The starting design is a 92-residue minibinder that lays its second strand along a strand of its target, an HTH asnC-type domain-containing protein from Bacillales. Its second helix covers the neighbouring surface. All structures and binding effects described here are computed, and none has been measured.

Target sequence: MTEEEHQRVMYSGLDDLDRGIVGFLQENARIPFTQIAKELNVTEKTVRHRVQQMQDEGVLSLVGIVNPVKAGIRTETLIFIAVEDQMMEEVTEALHDMPEVRLMLLITGEYQLMLQVFTKDTDEFSEFLMKKLNKVKGITRTNVIMELKVLKSKLKFVR

Starting binder: SRAAQERLLAAAVRKLRRLLAENPDLTDEEREEILDEFIRFGEYVLEEGVNFSVKFRPTEDGDIVAIIEFQNNDPDAEYSEEEIAEFEAELQ

The two are predicted to dock like this:
Amino acid sequence: MTEEEHQRVMYSGLDDLDRGIVGFLQENARIPFTQIAKELNVTEKTVRHRVQQMQDEGVLSLVGIVNPVKAGIRTETLIFIAVEDQMMEEVTEALHDMPEVRLMLLITGEYQLMLQVFTKDTDEFSEFLMKKLNKVKGITRTNVIMELKVLKSKLKFVR
Amino acid sequence: SRAAQERLLAAAVRKLRRLLAENPDLTDEEREEILDEFIRFGEYVLEEGVNFSVKFRPTEDGDIVAIIEFQNNDPDAEYSEEEIAEFEAELQ
Repeated sequence: MTEEEHQRVMYSGLDDLDRGIVGFLQENARIPFTQIAKELNVTEKTVRHRVQQMQDEGVLSLVGIVNPVKAGIRTETLIFIAVEDQMMEEVTEALHDMPEVRLMLLITGEYQLMLQVFTKDTDEFSEFLMKKLNKVKGITRTNVIMELKVLKSKLKFVR
Repeated sequence: SRAAQERLLAAAVRKLRRLLAENPDLTDEEREEILDEFIRFGEYVLEEGVNFSVKFRPTEDGDIVAIIEFQNNDPDAEYSEEEIAEFEAELQ
């Protein structure tokens, strides 16, 4: 299966233009819309409108990724979440509003969601987990992947 | 039960202490820091009354990953005595 065929299968609910736009943005989220428009033989205005529609519908999210150590965030944790049948919309909406949740992916298997969670330290993570995440209605199991290490930057002054 | 969860936490702390001692790249201060953080996390979870299990896995880089499962959001979430024994055996 070619990469183009794979994208068509994975994004079959999008028309050909929207799939093309997503393909460029997945490779480079900073690609100018003028370049996408040129490659797809449409106007920049058309590309901009389609991107806005996809963002409004929740199909596409364009985000900046911050270096957590430089921002003072010391704990990065991966969490897999099992969601009760028919509760996905409610769970994802609750999680979307939590600033600690920096990434949320739909996955398959025993778990339906994977989260990347950033907190200042382990104590803040414990509080997030017990007081916020575990209080979300519709979560049935939570699997926390906690890497136990000392950050190298504690002993280095890198500017 | 609370007593079973206390045994699991104690076993996990003992296992983590051994794994940290086997890592030559850590200072004693770093070992204590990692262990203290895990103990505080585990004690907070225990006080909240949540059933959990813990496994440790090495990474390819030599780091230690704690894999912690919570089943408090599952109405059937209580570990059997056999499951507790299996978790304890893995922490030996």

Below, every residue numbered above 100 belongs to the target, and the rest belong to the binder. The binder's Ile64, Ala66, Ile68 and Phe70 form backbone hydrogen bonds with the target's Leu148, Met146, Val144 and Thr142. From the helix, Phe41 and Tyr44 rest on the target helix that carries Leu129 and Met130, flanked by salt bridges from Arg40 to Asp123 and from Glu48 to Lys131. Each new design is made from the best so far, called the parent, and compared with it.

Problem: Suppose D63N/F70L were introduced into the binder. What would happen to its binding?

Solution: It is predicted to improve, and this design becomes the parent. On the pairing strand, Asp63 holds a negative charge near Glu147, whereas neutral Asn63 hydrogen bonds to it. Leu70 keeps the phenylalanine's contacts with Leu129 and Thr142 but gives up Met130 and Val144, while Ile68 now reaches Val144. Less repulsion and an easier fit could both contribute.

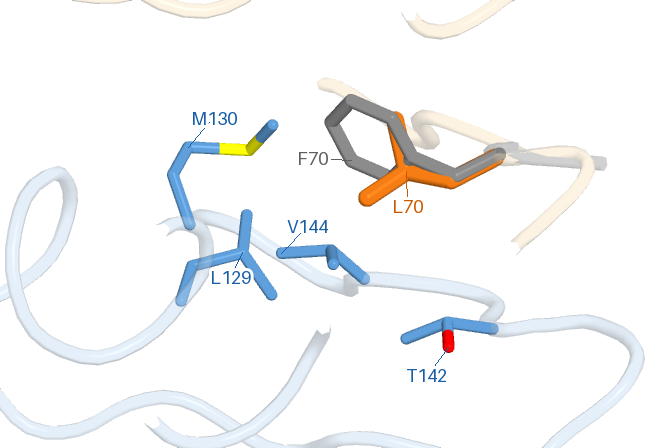
F70L beside Leu129, Met130, Thr142 and Val144, with the old side chain gray, the new one orange and the target's residues blue. These views use one predicted model apiece and draw its polar contacts as dashes; the text goes by what most predictions agree on, which may be fewer bonds.

Problem: How would Y44G/L70F change the binder's engagement with the target?

Solution: Modelled engagement weakens. Tyr44 lies across Ser126, Glu127, Met130 and Lys131, and glycine, a poor helix former, has no side chain to cover them. Phe70 regains Met130 and Val144, but Ile68 stops packing against the target strand and Glu48 loses its salt bridge.

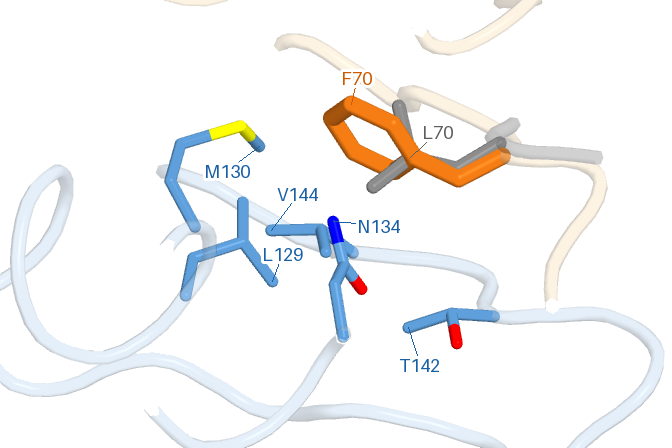
L70F among the target's Leu129, Met130, Thr142 and Val144.

Problem: If the V65I/N72D variant were made, would it lose grip on the target?

Solution: No, its predicted grip is about the same, so the parent stays. Ile65 only grazes Glu147, where valine rests against it. At the strand's far end, Asp72 keeps a hydrogen bond to Thr142 but drops those that asparagine makes to Asn134 and Thr140. The lost contacts do not explain the unchanged result.

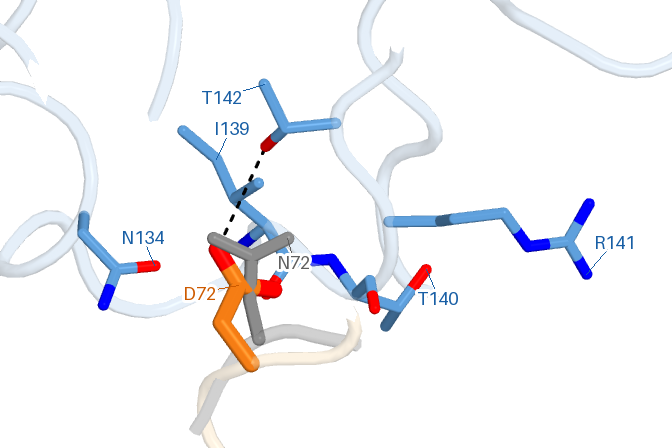
N72D with the target's Asn134, Ile139, Thr140 and Thr142.

Problem: Does the binder bind the target better with I64T/L70F?

Solution: No, it is expected to bind worse. Thr64 preserves the backbone bond to Leu148, though its side chain is more polar. With Phe70 back, Ile68 again loses Val144 and Met146. The repetition suggests that the ring disturbs nearby packing, but neither design tests it alone.

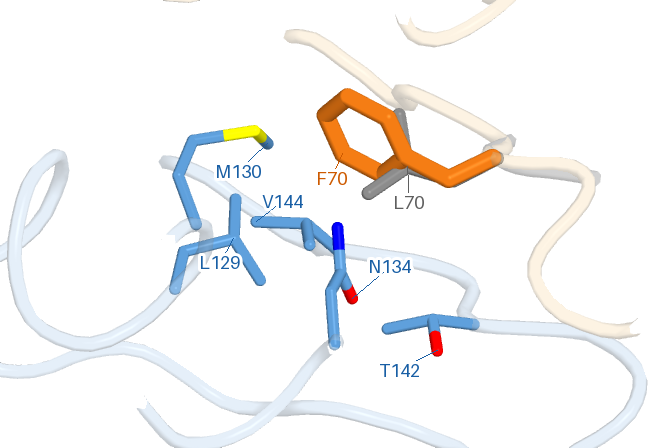
L70F near the target's Leu129, Met130, Asn134 and Val144.

Problem: Suppose the binder carried E30Y/Y44F. What would happen to binding?

Solution: The prediction is that it would weaken. Both sites are on the second helix. Tyr30 still touches Val150 and adds a hydrogen bond to the Lys149 backbone, but it cannot replace glutamate's salt bridge to Lys152. Phe44 loses Met130, and Phe56 and Ala66 come away from Leu148. Any of these losses could matter.

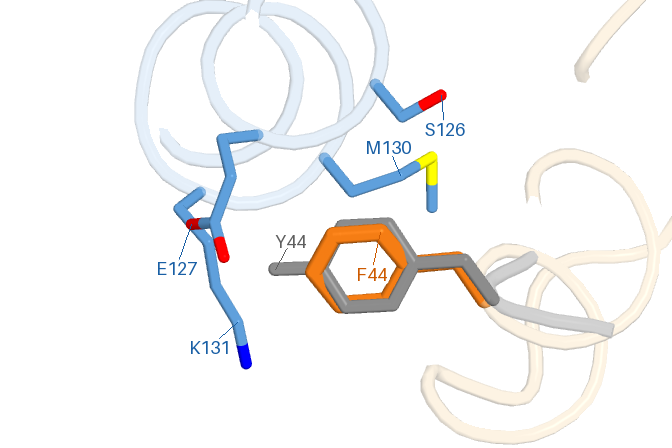
Y44F against the target's Ser126, Glu127, Met130 and Lys131.

Problem: How would Y44M/N72M affect engagement?

Solution: Computed engagement is essentially unchanged, and the parent is kept. Met44 covers the tyrosine's patch except for Lys131. Met72 trades asparagine's side-chain hydrogen bonds for nonpolar contact with Leu129 and Leu133. Elsewhere Glu48 gains a salt bridge to Lys135 while Phe41 loses Phe125, so gains and losses may cancel.

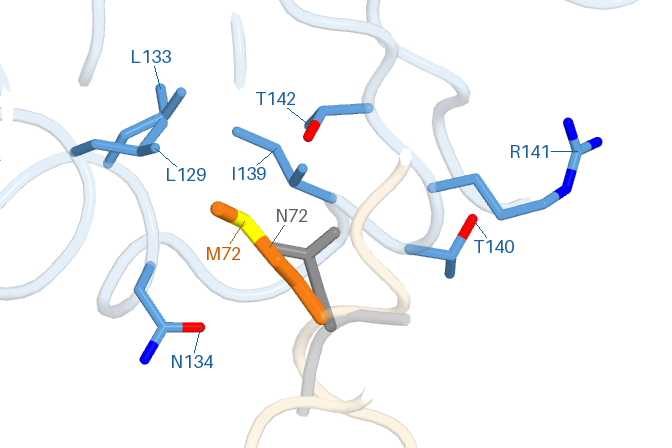
N72M with the target's Leu129, Leu133, Asn134, Ile139 and Thr142.

Problem: Would the F38Y/V65A/L70I variant lose grip?

Solution: Yes, its grip is predicted to loosen greatly. Tyr38 lacks even the faint contact that Phe38 makes from the helix to Leu148, and the short Ala65 leaves Glu147. Ile70 keeps Leu129 but no longer packs against Thr142, and Ile68 loses its side-chain contacts. Isoleucine's branch near the backbone may fit poorly, though the blame cannot be divided.

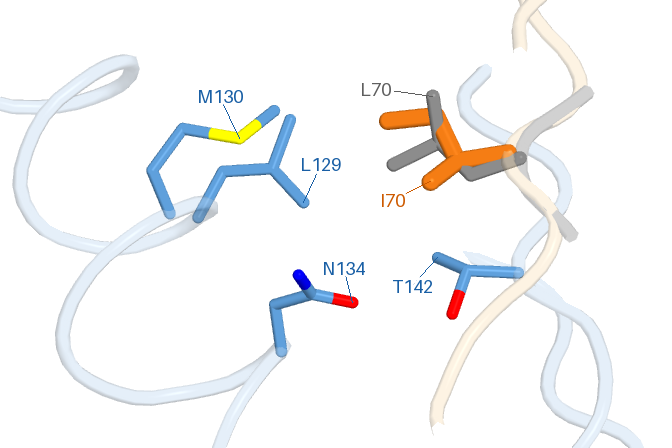
L70I beside the target's Leu129, Met130, Asn134 and Thr142.

Problem: Is binding better with A66F/I68M?

Solution: No, modelled binding is far worse. Both strand positions keep their backbone bonds, and Phe66 adds contact with Met146. However, Met68 loses the isoleucine's hold on Val144 and Met146, Phe41 loses Met146, and Phe56 loses Leu148. A large ring in an alanine's space plausibly displaces its neighbours.

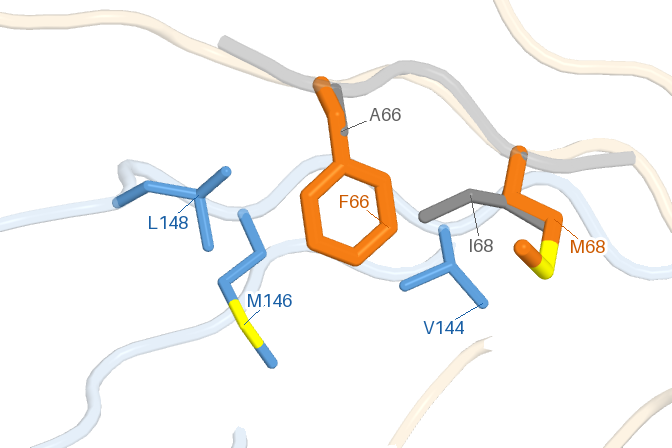
A66F/I68M along the target's Val144, Met146 and Leu148.

Problem: Suppose E69L/N72S were introduced. How would binding respond?

Solution: It is expected to weaken. In the parent, Glu69 forms a salt bridge across the paired strands to Arg141, which leucine can touch but cannot match in charge. Ser72 keeps hydrogen bonds to Asn134 and Thr142 but loses Thr140 and Arg141. The missing charge pair and reduced coverage are both reasonable suspects.

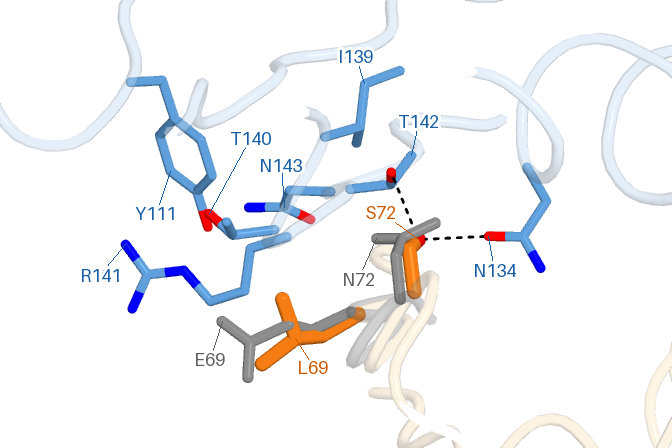
E69L/N72S with the target's Asn134, Arg141, Thr142 and Asn143.

Problem: How would E69D/Q71I/N72M change engagement?

Solution: Predicted engagement strengthens, and all three substitutions pass into the new parent. Asp69 retains the Arg141 salt bridge, while Ile71, like glutamine, only brushes the target. Met72 gives up side-chain hydrogen bonds but reaches Leu129 and keeps the backbone bond to Thr140. That nonpolar contact may help, although Met72 brings no net gain in the earlier Y44M/N72M design.

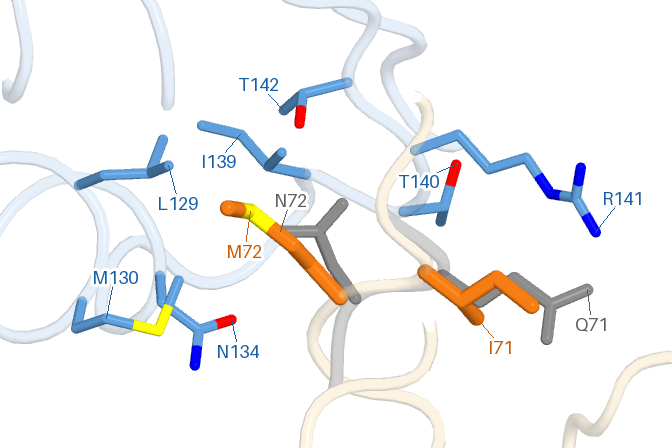
Q71I/N72M near the target's Leu129, Ile139, Thr140 and Arg141.

Problem: If N63Q/I68Y/M72Y were made, would the binder lose grip?

Solution: Yes, its computed grip loosens sharply. Gln63 loses the hydrogen bond to Glu147, Tyr68 loses Met146, and Tyr72 loses Leu129. On the helix, Tyr44 also parts from Glu127 and Met130. The backbone bonds survive, so the rigid rings may simply fit less well than aliphatic chains.

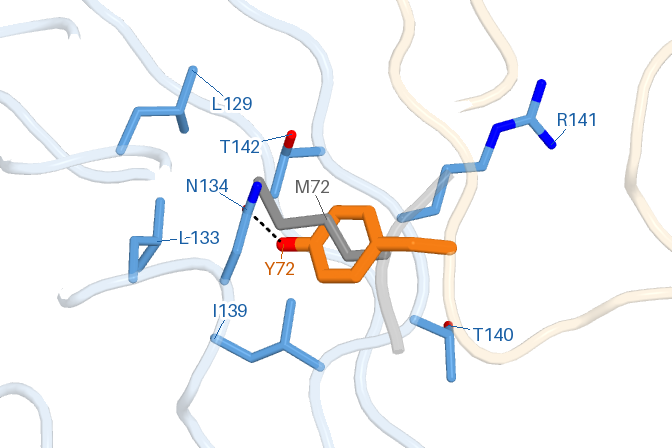
M72Y among the target's Leu129, Asn134, Ile139 and Thr142.

Problem: Does L16E/E37K/M72F make a better binder?

Solution: No, it is predicted to be far worse. No reliable bound arrangement emerges, so there are no new contacts to interpret. In the parent, Leu16 on the first helix touches Leu148, Glu37 skims Thr122, and Met72 reaches Leu129. Placing a charge against nonpolar Leu148 is one possible cause.

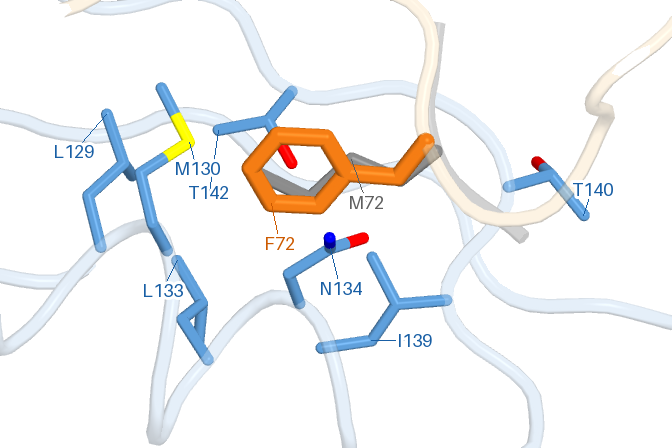
M72F with the target's Leu129, Asn134, Ile139 and Thr142.

Problem: Suppose V50D/L70Y were introduced. What would happen to binding?

Solution: It is expected to weaken substantially. Val50 leans on Met130 from a loop, and charged Asp50 abandons that contact. Tyr70 keeps Leu129 but exchanges Val144 for Thr142, while Glu30 and Ile34 both lose Val150. Both substitutions bring polar groups to a largely nonpolar patch, which probably suits them poorly.

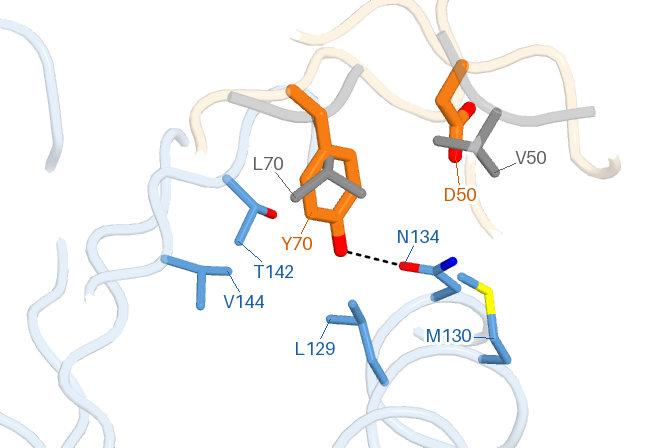
V50D/L70Y around the target's Leu129, Met130, Asn134, Thr142 and Val144.

Problem: What would E30M/V50K do to engagement?

Solution: Modelled engagement weakens. Met30 makes no lasting contact where glutamate touches Val150. Lys50 keeps Met130 and adds a hydrogen bond to Asn134, but Leu70 loses Val144 and Met72 loses Leu129. The new bond apparently does not repay the lost packing.

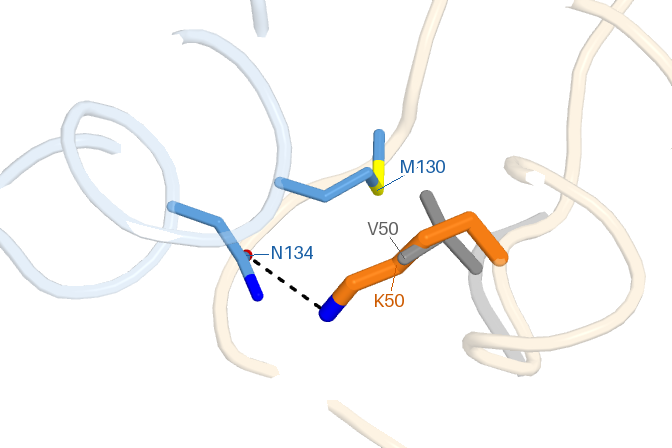
V50K beside the target's Met130 and Asn134.

Problem: Would an I64M/I68V variant lose grip on the target?

Solution: Yes, its predicted grip loosens. Met64 adds packing against Leu148, but the shorter Val68 no longer reaches Met146. Both backbone bonds remain. Other weakened designs also lack the contact between position 68 and Met146, suggesting that it matters.

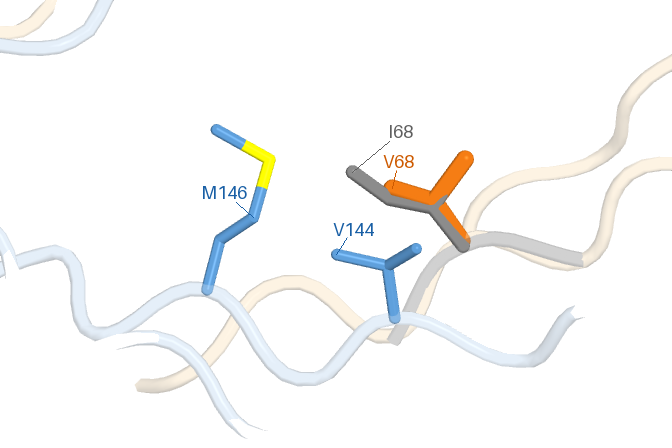
I68V facing the target's Val144 and Met146.

Problem: Does the binder bind better with Y44M/N51P?

Solution: Yes, computed binding is better, and this design becomes the parent. Met44 covers Ser126, Glu127 and Met130 just as tyrosine does, and Glu48 gains a salt bridge to Lys135, though Leu70 loses Val144. Loop position 51 makes no lasting target contact before or after. Proline may stiffen the loop, but its share cannot be separated from methionine's.

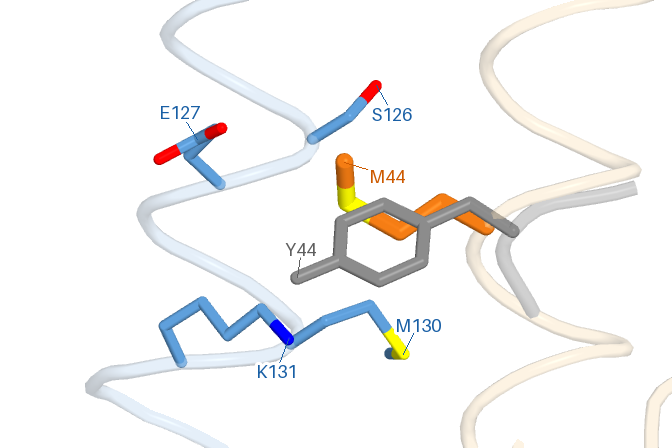
Y44M against the target's Ser126, Glu127, Met130 and Lys131.

Problem: Suppose I34D/R40V/R57K were introduced. How would binding fare?

Solution: It is predicted to weaken greatly, so the parent stands. On the second helix, Asp34 scarcely reaches Lys149 and Val150, which isoleucine packs against, and Val40 cannot form arginine's salt bridge to Asp123. Position 57, on the first strand, has no lasting contact either way, making the helix substitutions the likelier causes.

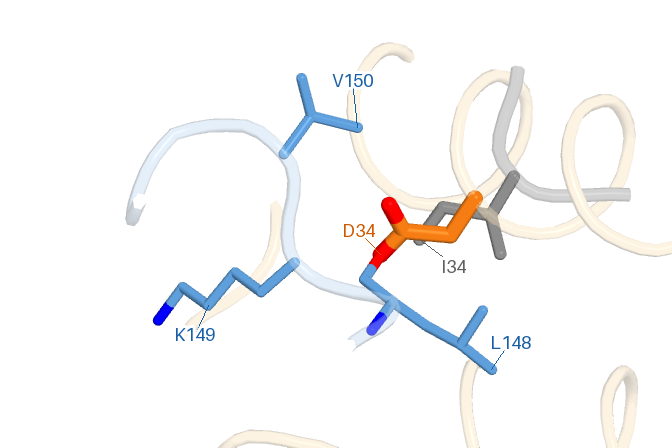
I34D near the target's Leu148, Lys149 and Val150.

The best design overall carries Y44M/N51P/D63N/E69D/F70L/Q71I/N72M. It is predicted to bind far better than the start, with a confidently modelled interface.

Final binder: SRAAQERLLAAAVRKLRRLLAENPDLTDEEREEILDEFIRFGEMVLEEGVPFSVKFRPTEDGNIVAIIDLIMNDPDAEYSEEEIAEFEAELQ

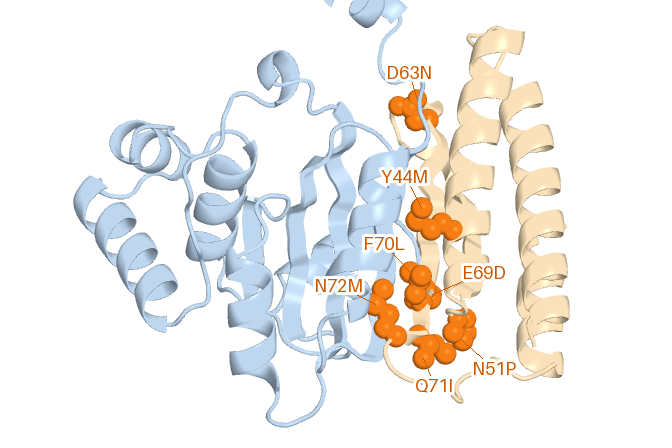
The whole final complex, with the target pale blue, the binder pale orange and the side chains that differ from the start as orange spheres.

For this target, the predictions favor a binder strand whose even positions from 64 to 72 pair with the target backbone from Leu148 to Thr140. Its side chains do best when nonpolar and closely sized: isoleucine at 64, a small alanine at 66, isoleucine at 68 reaching Met146, and leucine at 70 and methionine at 72 reaching Leu129. Polar partners suit the other sites, with neutral Asn63 beside Glu147 and an acidic residue at 69 near Arg141, which in the final model hydrogen bonds to Tyr111 and Asn143 instead.

Around the strand, the predictions favor nonpolar cover from Leu16 and Phe56 on Leu148, Ile34 on Val150, and Phe41, Met44, Val45 and Val50 on the target helix, with Arg40 and Glu48 supplying salt bridges. Because the substitutions come in groups, the cautions are inferences: avoid aromatic rings at 66, 68, 70 and 72, charges at 16, 34 and 50, and changes that strip the contacts at 30, 40 or 44.